# Editing an antibody Fv against a beta-hydroxyacyl-ACP dehydratase

Target, beta-hydroxyacyl-ACP dehydratase from Candidatus Buchananbacteria (residues unprefixed): MPRRTTLDSINESLAEIVPHGSLRFVEEIRNFDLKKRTLKATLKVTKKHCDGHYPGQPIFPGLLSAEALVQAGSVLLYLLKPARYRRKSPVLVTMNGLQFKEAMRPGDLLWLEVKLTRLRWSSAQFMGRIYIYRERKIGREAVSDADRLTAAIIESWSISFLTKTDPKREN

Starting Fv (heavy chain H: and light chain L:, each numbered sequentially): VH: EVQLVESGGGLVQPGGSLRLSCAASGLTDDDFEERWVRQAPGKGLEWVSLIDDEGETFYADSVKGRFIISRHNSKNILYLQMNSLRAEDTAVYFCARDDQIIWDDVWGQGTAVTVSA VL: DIQLTQSPSFLSASVGDRVTITCRASQGILIFVAWYQQKPGRAPKLLIYAANNLQSGVPSRFSGSGSGTVFTLTISSLQPEDFATYYCQQHFNIPNTFGQGTKLEIK

The two are predicted to dock like this:
Amino acid sequence: MPRRTTLDSINESLAEIVPHGSLRFVEEIRNFDLKKRTLKATLKVTKKHCDGHYPGQPIFPGLLSAEALVQAGSVLLYLLKPARYRRKSPVLVTMNGLQFKEAMRPGDLLWLEVKLTRLRWSSAQFMGRIYIYRERKIGREAVSDADRLTAAIIESWSISFLTKTDPKREN
Amino acid sequence: EVQLVESGGGLVQPGGSLRLSCAASGLTDDDFEERWVRQAPGKGLEWVSLIDDEGETFYADSVKGRFIISRHNSKNILYLQMNSLRAEDTAVYFCARDDQIIWDDVWGQGTAVTVSA
Amino acid sequence: DIQLTQSPSFLSASVGDRVTITCRASQGILIFVAWYQQKPGRAPKLLIYAANNLQSGVPSRFSGSGSGTVFTLTISSLQPEDFATYYCQQHFNIPNTFGQGTKLEIK
Repeated sequence: MPRRTTLDSINESLAEIVPHGSLRFVEEIRNFDLKKRTLKATLKVTKKHCDGHYPGQPIFPGLLSAEALVQAGSVLLYLLKPARYRRKSPVLVTMNGLQFKEAMRPGDLLWLEVKLTRLRWSSAQFMGRIYIYRERKIGREAVSDADRLTAAIIESWSISFLTKTDPKREN
Repeated sequence: EVQLVESGGGLVQPGGSLRLSCAASGLTDDDFEERWVRQAPGKGLEWVSLIDDEGETFYADSVKGRFIISRHNSKNILYLQMNSLRAEDTAVYFCARDDQIIWDDVWGQGTAVTVSA
Repeated sequence: DIQLTQSPSFLSASVGDRVTITCRASQGILIFVAWYQQKPGRAPKLLIYAANNLQSGVPSRFSGSGSGTVFTLTISSLQPEDFATYYCQQHFNIPNTFGQGTKLEIK
């Protein structure tokens, strides 16, 4: 497992690793293992993420949670070969076996877990899952119960790359 | 298991040319980048050139405009065409490749180039 | 270009010693440092990648640490076969520059 200072350094640069604005959903890298080609990241769902979906019952759109997994996969790839992938723009090509098992709501902490399963011919293939950790208060006592729920599964997705032709890149 | 073997080194006069070859054998299923690294006698390692999996090429300032990295269409042979050679180009030249996950480096054993009048 | 400066350039040590070699980058490179061992007449051998990941087949007495601009290679108990020259290399930007090297000699 990477050291705390290693994770802090990666997280401080996350906006450069994943293009941001309203579309960046990977907020914090929690763990990665380059030998196993795995990464875990988190996203705290907010009301703004759910804007207009649905009035009076905010629910994080399932397809945006799938985008969050895709972004987490791209971070993993960047950590594996930064000099190569800083020169490339990722493009989603396929997604198979997407299932949504739990509604994701404001206050939920989503754990985005991805694995790189294949890397060849300028194409990368991944699998991933989203888990929710929830706490609830029961009765008059303030009792927290943190349960892990499977919120989404993607059996596989693949990305390809567009080569940037501008030799001037960020340092 | 991938193995790399360099060839084409030798003695050449200043201003001359040489073409180095690097033959690869073994499994090559994954994308890879290939590079040349040189080492002058008694000196450290110096990155020279790189060609990526899509054929884009990059050069150290010290060789830009004089050296050309290229790859056979089969991608089993890497070349370094060295033109307008200078005494400071005297070195052992290594080829290297990343051919699996990020850092599973494979290196050749090097080929010696001597540029001397 | 990103410059890497190793310290010390030369190190004299005895078998069993703990040795630390430092690599300092001219700008932040996150974790993207590799460490190589090279013996005379041989190709470099990768020891550590991504700052602290031990390459397969490398003895566990080798370890790496650091992030940002300062990185270290540590050999916890020096063995006779560890006397060599050590290089750091950054893989953050092209060109993938090397440090100047640290020659580790028997005392």

All structures and binding outcomes here were computed, and none was measured.

Design 1. Here H:D53→A raised predicted binding. The CDR-H2 aspartate had formed a salt bridge with R84, whereas alanine only grazed R84 and W121. Elsewhere, H:I102 gained a backbone hydrogen bond to K81. Exposed salt bridges can cost as much in lost hydration as they return, and removing a charge may have eased repulsion within this acidic loop. This became the best design so far.

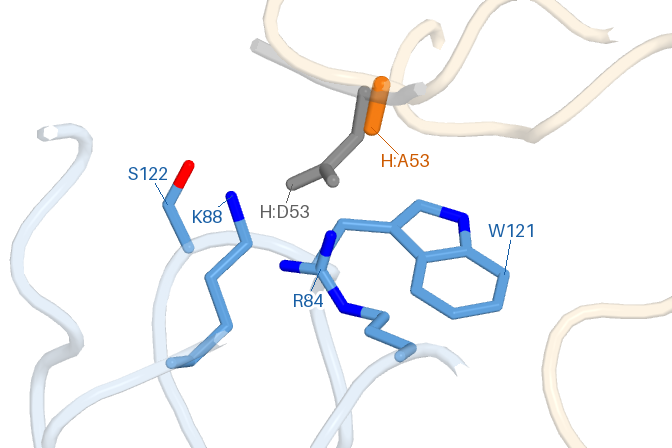
H:D53→A near R84, K88, W121 and S122, with the old side chain gray, the new one orange and target residues blue. Throughout, dashed lines are the polar contacts of just the one model drawn; some don't hold up in repeat predictions, and the text doesn't count them.

Design 2. L:F32→I/L:F92→Y was a large loss for predicted binding. L:F32 in CDR-L1 had rested against the helical residues Y78, L79 and P82, while L:F92 in CDR-L3 had lain against R86 and made a backbone hydrogen bond to it. The edited binder could not be placed reliably, so its contacts were unknown and neither edit could be singled out. Both were dropped.

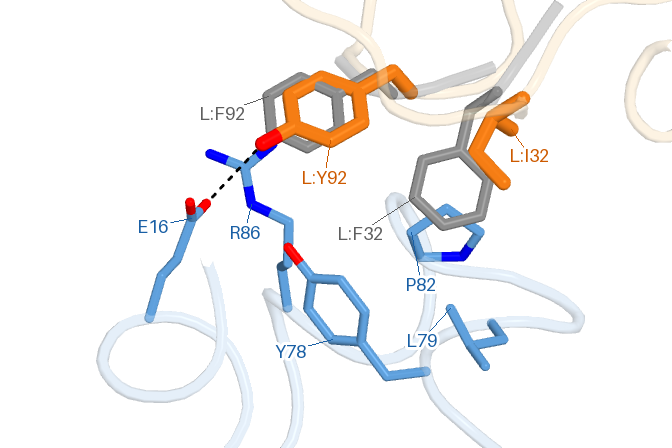
L:F32→I/L:F92→Y with E16, Y78, L79, P82 and R86.

Design 3. L:I31→S gave a binder predicted to be far looser than the best design so far. The CDR-L1 isoleucine had contacted T6 and the target's F32. Serine stayed against T6 and hydrogen-bonded to it but no longer reached F32, and CDR-H3 lost hydrogen bonds to L80 and K81. A small polar group apparently could not replace the nonpolar bulk, and isoleucine was retained.

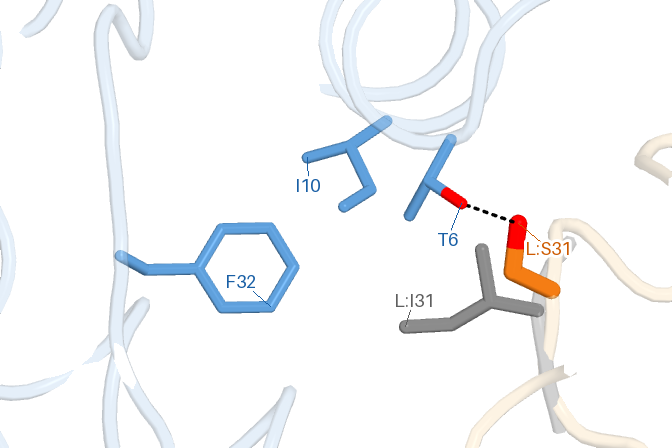
L:I31→S with the target's T6, I10 and F32.

Design 4. L:N96→W was worth a look, as it left predicted binding about where it was. The CDR-L3 asparagine had only brushed A83, and tryptophan settled against it. The heavy chain gained contacts with W121 but lost the salt bridges from H:D52 to K88 and from H:E54 to R84. These shifts may have cancelled out, and the edit was not kept.

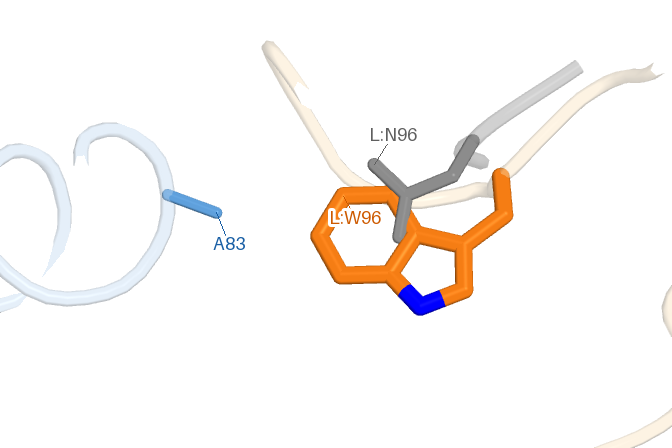
L:N96→W beside A83.

Design 5. The H:Q100→L/L:L30→N change helped predicted binding. In CDR-H3, glutamine had been at the fringe of K81 and L119, and leucine made a nonpolar contact with L119. In CDR-L1, leucine had leaned on S13, and asparagine hydrogen-bonded to both S9 and S13. H:D31 also gained a salt bridge with R84. Each new side chain seemed to match its surroundings, although the gain could not be divided between them. The pair was carried forward in the best design so far.

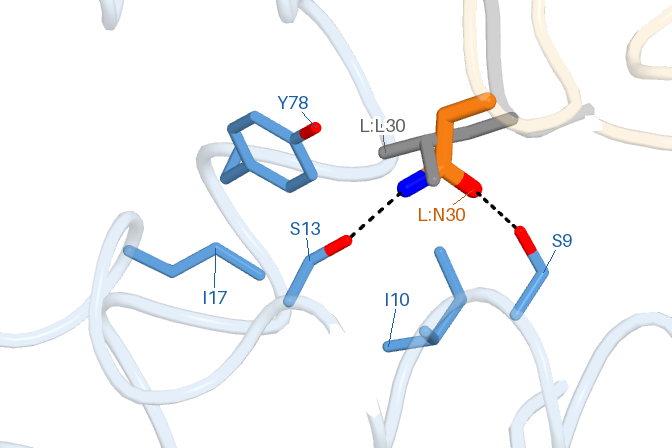
L:L30→N with S9, I10, S13, I17 and Y78.

Design 6. Here H:L100→D lowered predicted binding. Leucine's contact with L119 gave way to a glancing approach to L119 and R120, with no salt bridge to the arginine. H:E54 also lost its hydrogen bond to S122. A carboxylate was probably a poor neighbour for L119, even with a positive charge nearby, and leucine stayed.

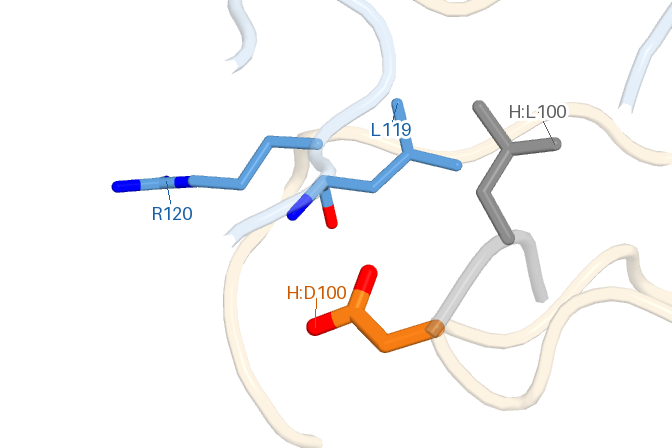
H:L100→D near L119 and R120, with the old binder overlaid on the new pose.

Design 7. H:D31→W/H:F58→W was roughly binding-neutral in the prediction. H:D31 in CDR-H1 had paired with R84, contacted L119 and R120, and hydrogen-bonded to the backbone of L119, W121 and S122. Tryptophan exchanged all this for contact with W121. In CDR-H2, H:W58 kept phenylalanine's contact with R87 and added R169. A new salt bridge from H:E33 to R84 may have offset some of the loss. Neither edit was kept.

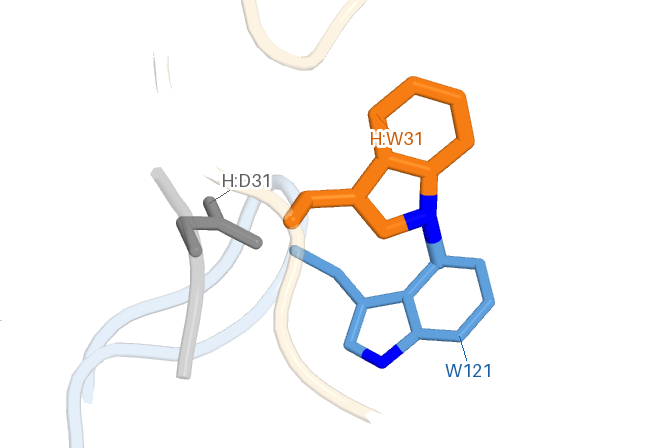
H:D31→W beside W121, with the old binder overlaid on the new pose.

Design 8. With H:E54→M, the binder was predicted to hold the target more loosely than the best design so far. The CDR-H2 glutamate had formed salt bridges with R84 and K88 and a hydrogen bond with S122. Methionine offered only contact with W121, and H:D31 also lost its pairing with R84. This position appeared to need its charge, so glutamate stayed.

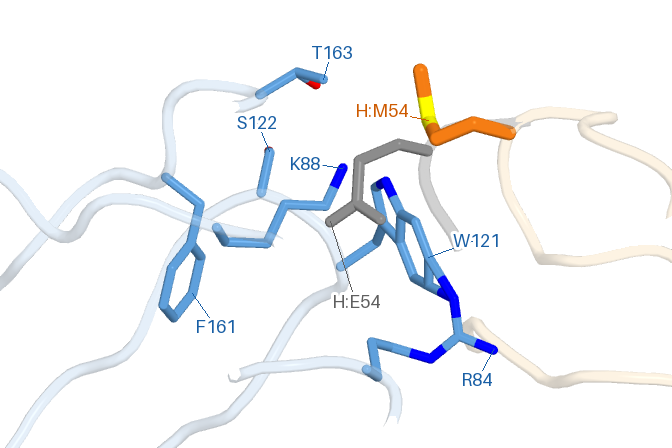
H:E54→M among R84, K88, W121, S122, F161 and T163.

Design 9. L:F32→S merited a look, as it impaired predicted binding. The phenyl ring had covered Y78, L79 and P82, whereas serine scarcely reached P82. Across the interface, H:D31 lost its interactions with R84, L119 and S122. Uncovering the nonpolar patch was a likely cost, and the edit was discarded.

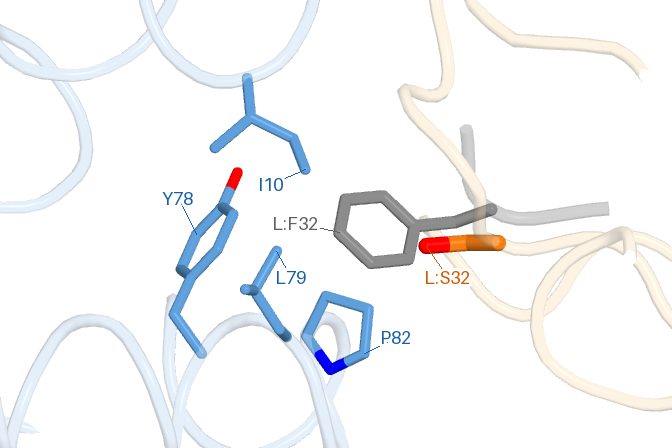
L:F32→S with I10, Y78, L79 and P82.

Design 10. The L:F32→H change hurt predicted binding severely. Histidine kept phenylalanine's contacts with L79 and P82 but lost Y78, and H:D31 shed the same interactions as in design 9. Burying a polar ring may have been costly, though the contacts did not clearly explain why it fared worse than serine. Phenylalanine was retained.

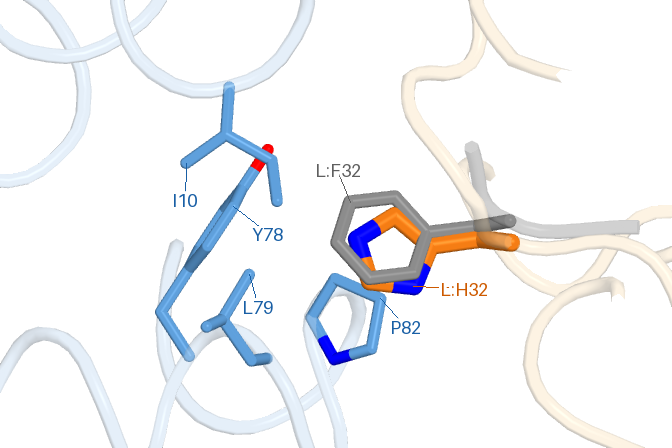
L:F32→H with I10, Y78, L79 and P82.

Design 11. Here L:F92→W lowered predicted binding. Tryptophan preserved both the contact and the backbone hydrogen bond with R86, and it also reached Y78. The only contact lost was between H:W103 and L34, which did little to explain the result. The larger ring was not adopted.

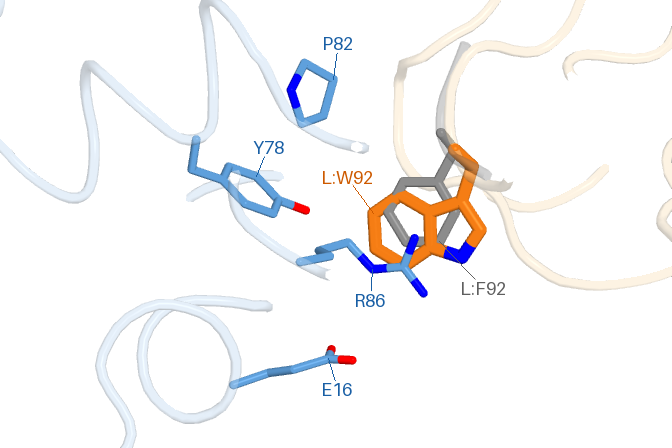
L:F92→W with E16, Y78, P82 and R86.

Design 12. H:D30→A was predicted to be about neutral for binding. The CDR-H1 aspartate had formed a salt bridge with R37, while alanine just skirted L119 and R120. H:I101 picked up contact with R37, and H:D31 lost its pairing with R84. The bridge to R37 seemed dispensable, but removing it brought no gain and aspartate stayed.

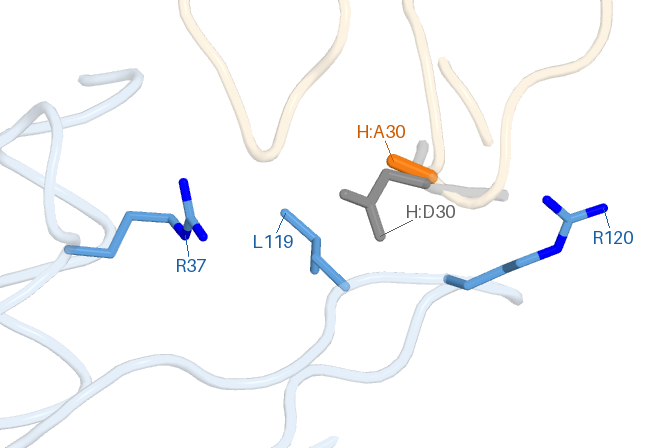
H:D30→A near R37, L119 and R120.

Design 13. L:I94→V produced a binder predicted to be tighter than the best design so far. The CDR-L3 isoleucine had pressed against R87, whereas the shorter valine only grazed A83 and R87. H:W103 also lost contact with L34. The trim may have given R87 more room, but no new interaction accounted for the gain. This became the best design so far.

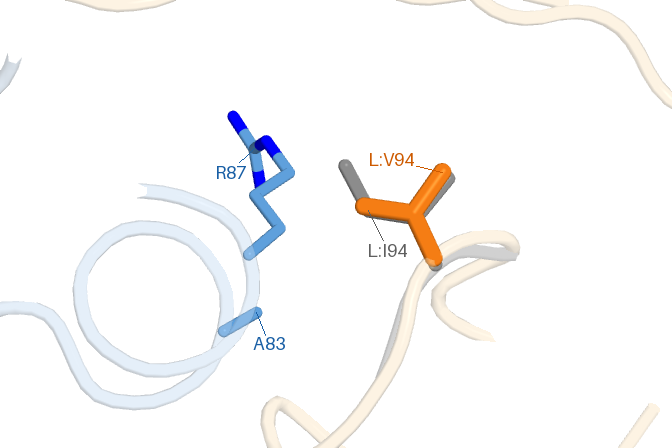
L:I94→V beside A83 and R87.

Design 14. H:F58→E/L:Y49→V was worth a look, as it weakened predicted binding. H:F58 had lain against R87, and the framework residue L:Y49 against the loop residues L34 and K35. Neither replacement held a lasting contact, even though glutamate could in principle pair with R87. Losing either aromatic surface could have been responsible, and both edits were dropped.

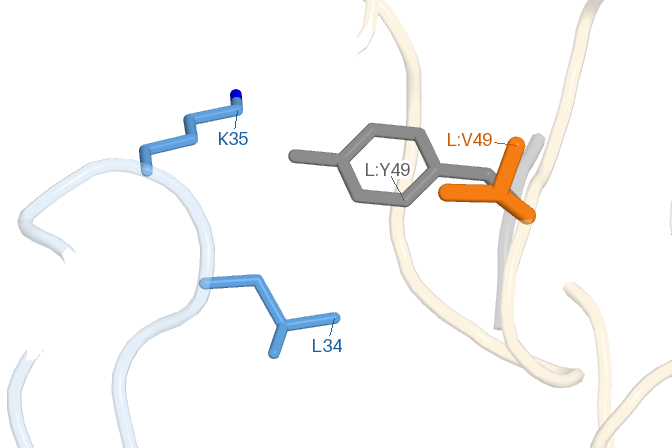
L:Y49→V near L34 and K35.

Design 15. The H:E56→R change hurt predicted binding substantially. The CDR-H2 glutamate had formed a salt bridge with K88. Arginine contacted T163 but placed a positive charge close to R87, and H:D31 lost its hold on L119 and S122. Exchanging attraction for repulsion was the likely cause, and glutamate stayed.

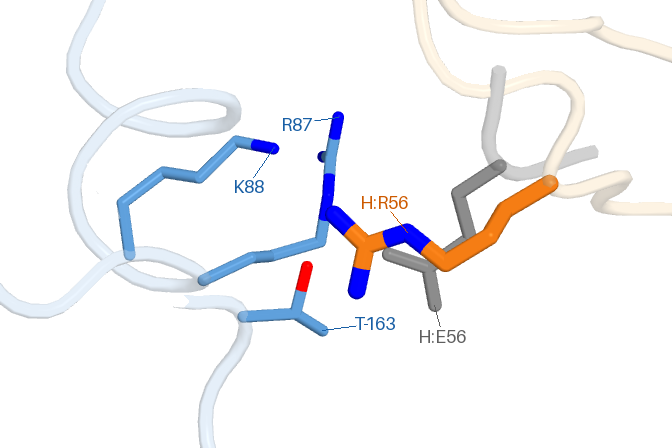
H:E56→R with R87, K88 and T163.

Design 16. Here H:T28→M/L:Y49→E lowered predicted binding. Neither threonine nor methionine at this CDR-H1 position consistently touched the target. L:E49 gave up tyrosine's contacts with L34 and K35, made no salt bridge with the lysine, and only brushed L80. Together with design 14, this suggested that the tyrosine mattered, although it was never changed alone. Neither edit was kept.

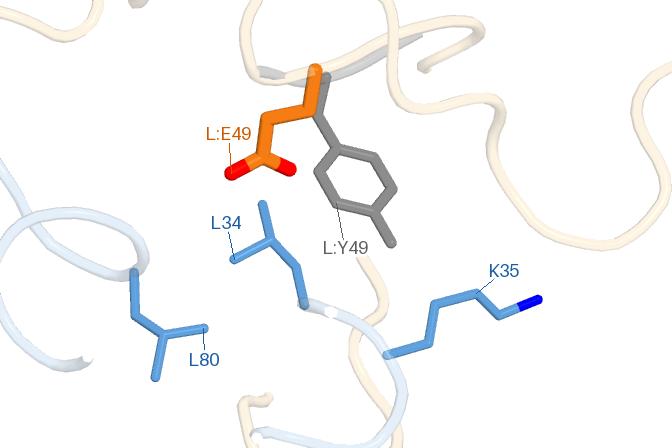
L:Y49→E with L34, K35 and L80.

Design 13 was the best overall, carrying H:D53→A/H:Q100→L/L:L30→N/L:I94→V. Its interface was modelled with confidence, and its predicted binding was far better than that of the starting Fv.

Final sequence: VH: EVQLVESGGGLVQPGGSLRLSCAASGLTDDDFEERWVRQAPGKGLEWVSLIDAEGETFYADSVKGRFIISRHNSKNILYLQMNSLRAEDTAVYFCARDDLIIWDDVWGQGTAVTVSA VL: DIQLTQSPSFLSASVGDRVTITCRASQGINIFVAWYQQKPGRAPKLLIYAANNLQSGVPSRFSGSGSGTVFTLTISSLQPEDFATYYCQQHFNVPNTFGQGTKLEIK

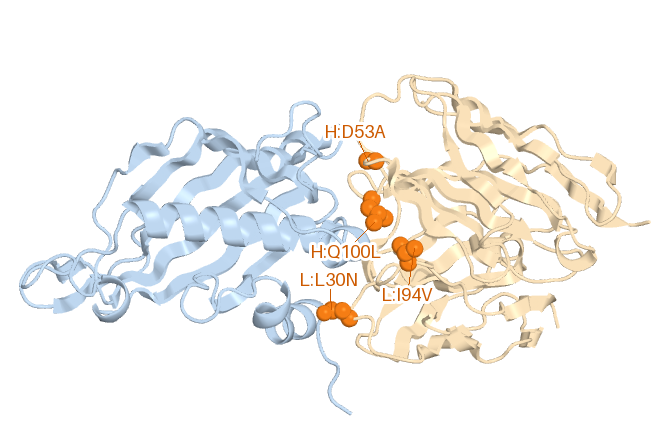
The final complex, with the target pale blue, the binder pale orange and side chains that differ from the start as orange spheres.

Against this target, the predictions favored an acidic heavy-chain surface facing R84, R87, K88 and R120. Single edits supported glutamate at H:54 and H:56 most clearly, while H:D29, H:D31, H:E33 and H:D52 also formed salt bridges in the final model. Not every acid was needed, since alanine did better at H:53 and about as well at H:30. In CDR-H3, leucine was preferred to aspartate at H:100, and H:I101 lay against R37, L80 and L116.

On the light chain, the predictions favored nonpolar isoleucine at L:31 against T6 and I10, and phenylalanine both at L:32 over Y78, L79 and P82 and at L:92 against R86. Valine did better than isoleucine at L:94. Evidence from paired edits also supported hydrogen-bonding asparagine at L:30 beside S9 and S13, and aromatic rings at L:49 and H:58. The changes to avoid, by these predictions, were a positive charge at H:56, loss of the acid at H:54, polar side chains at L:31 or L:32, and a bulkier ring at L:92.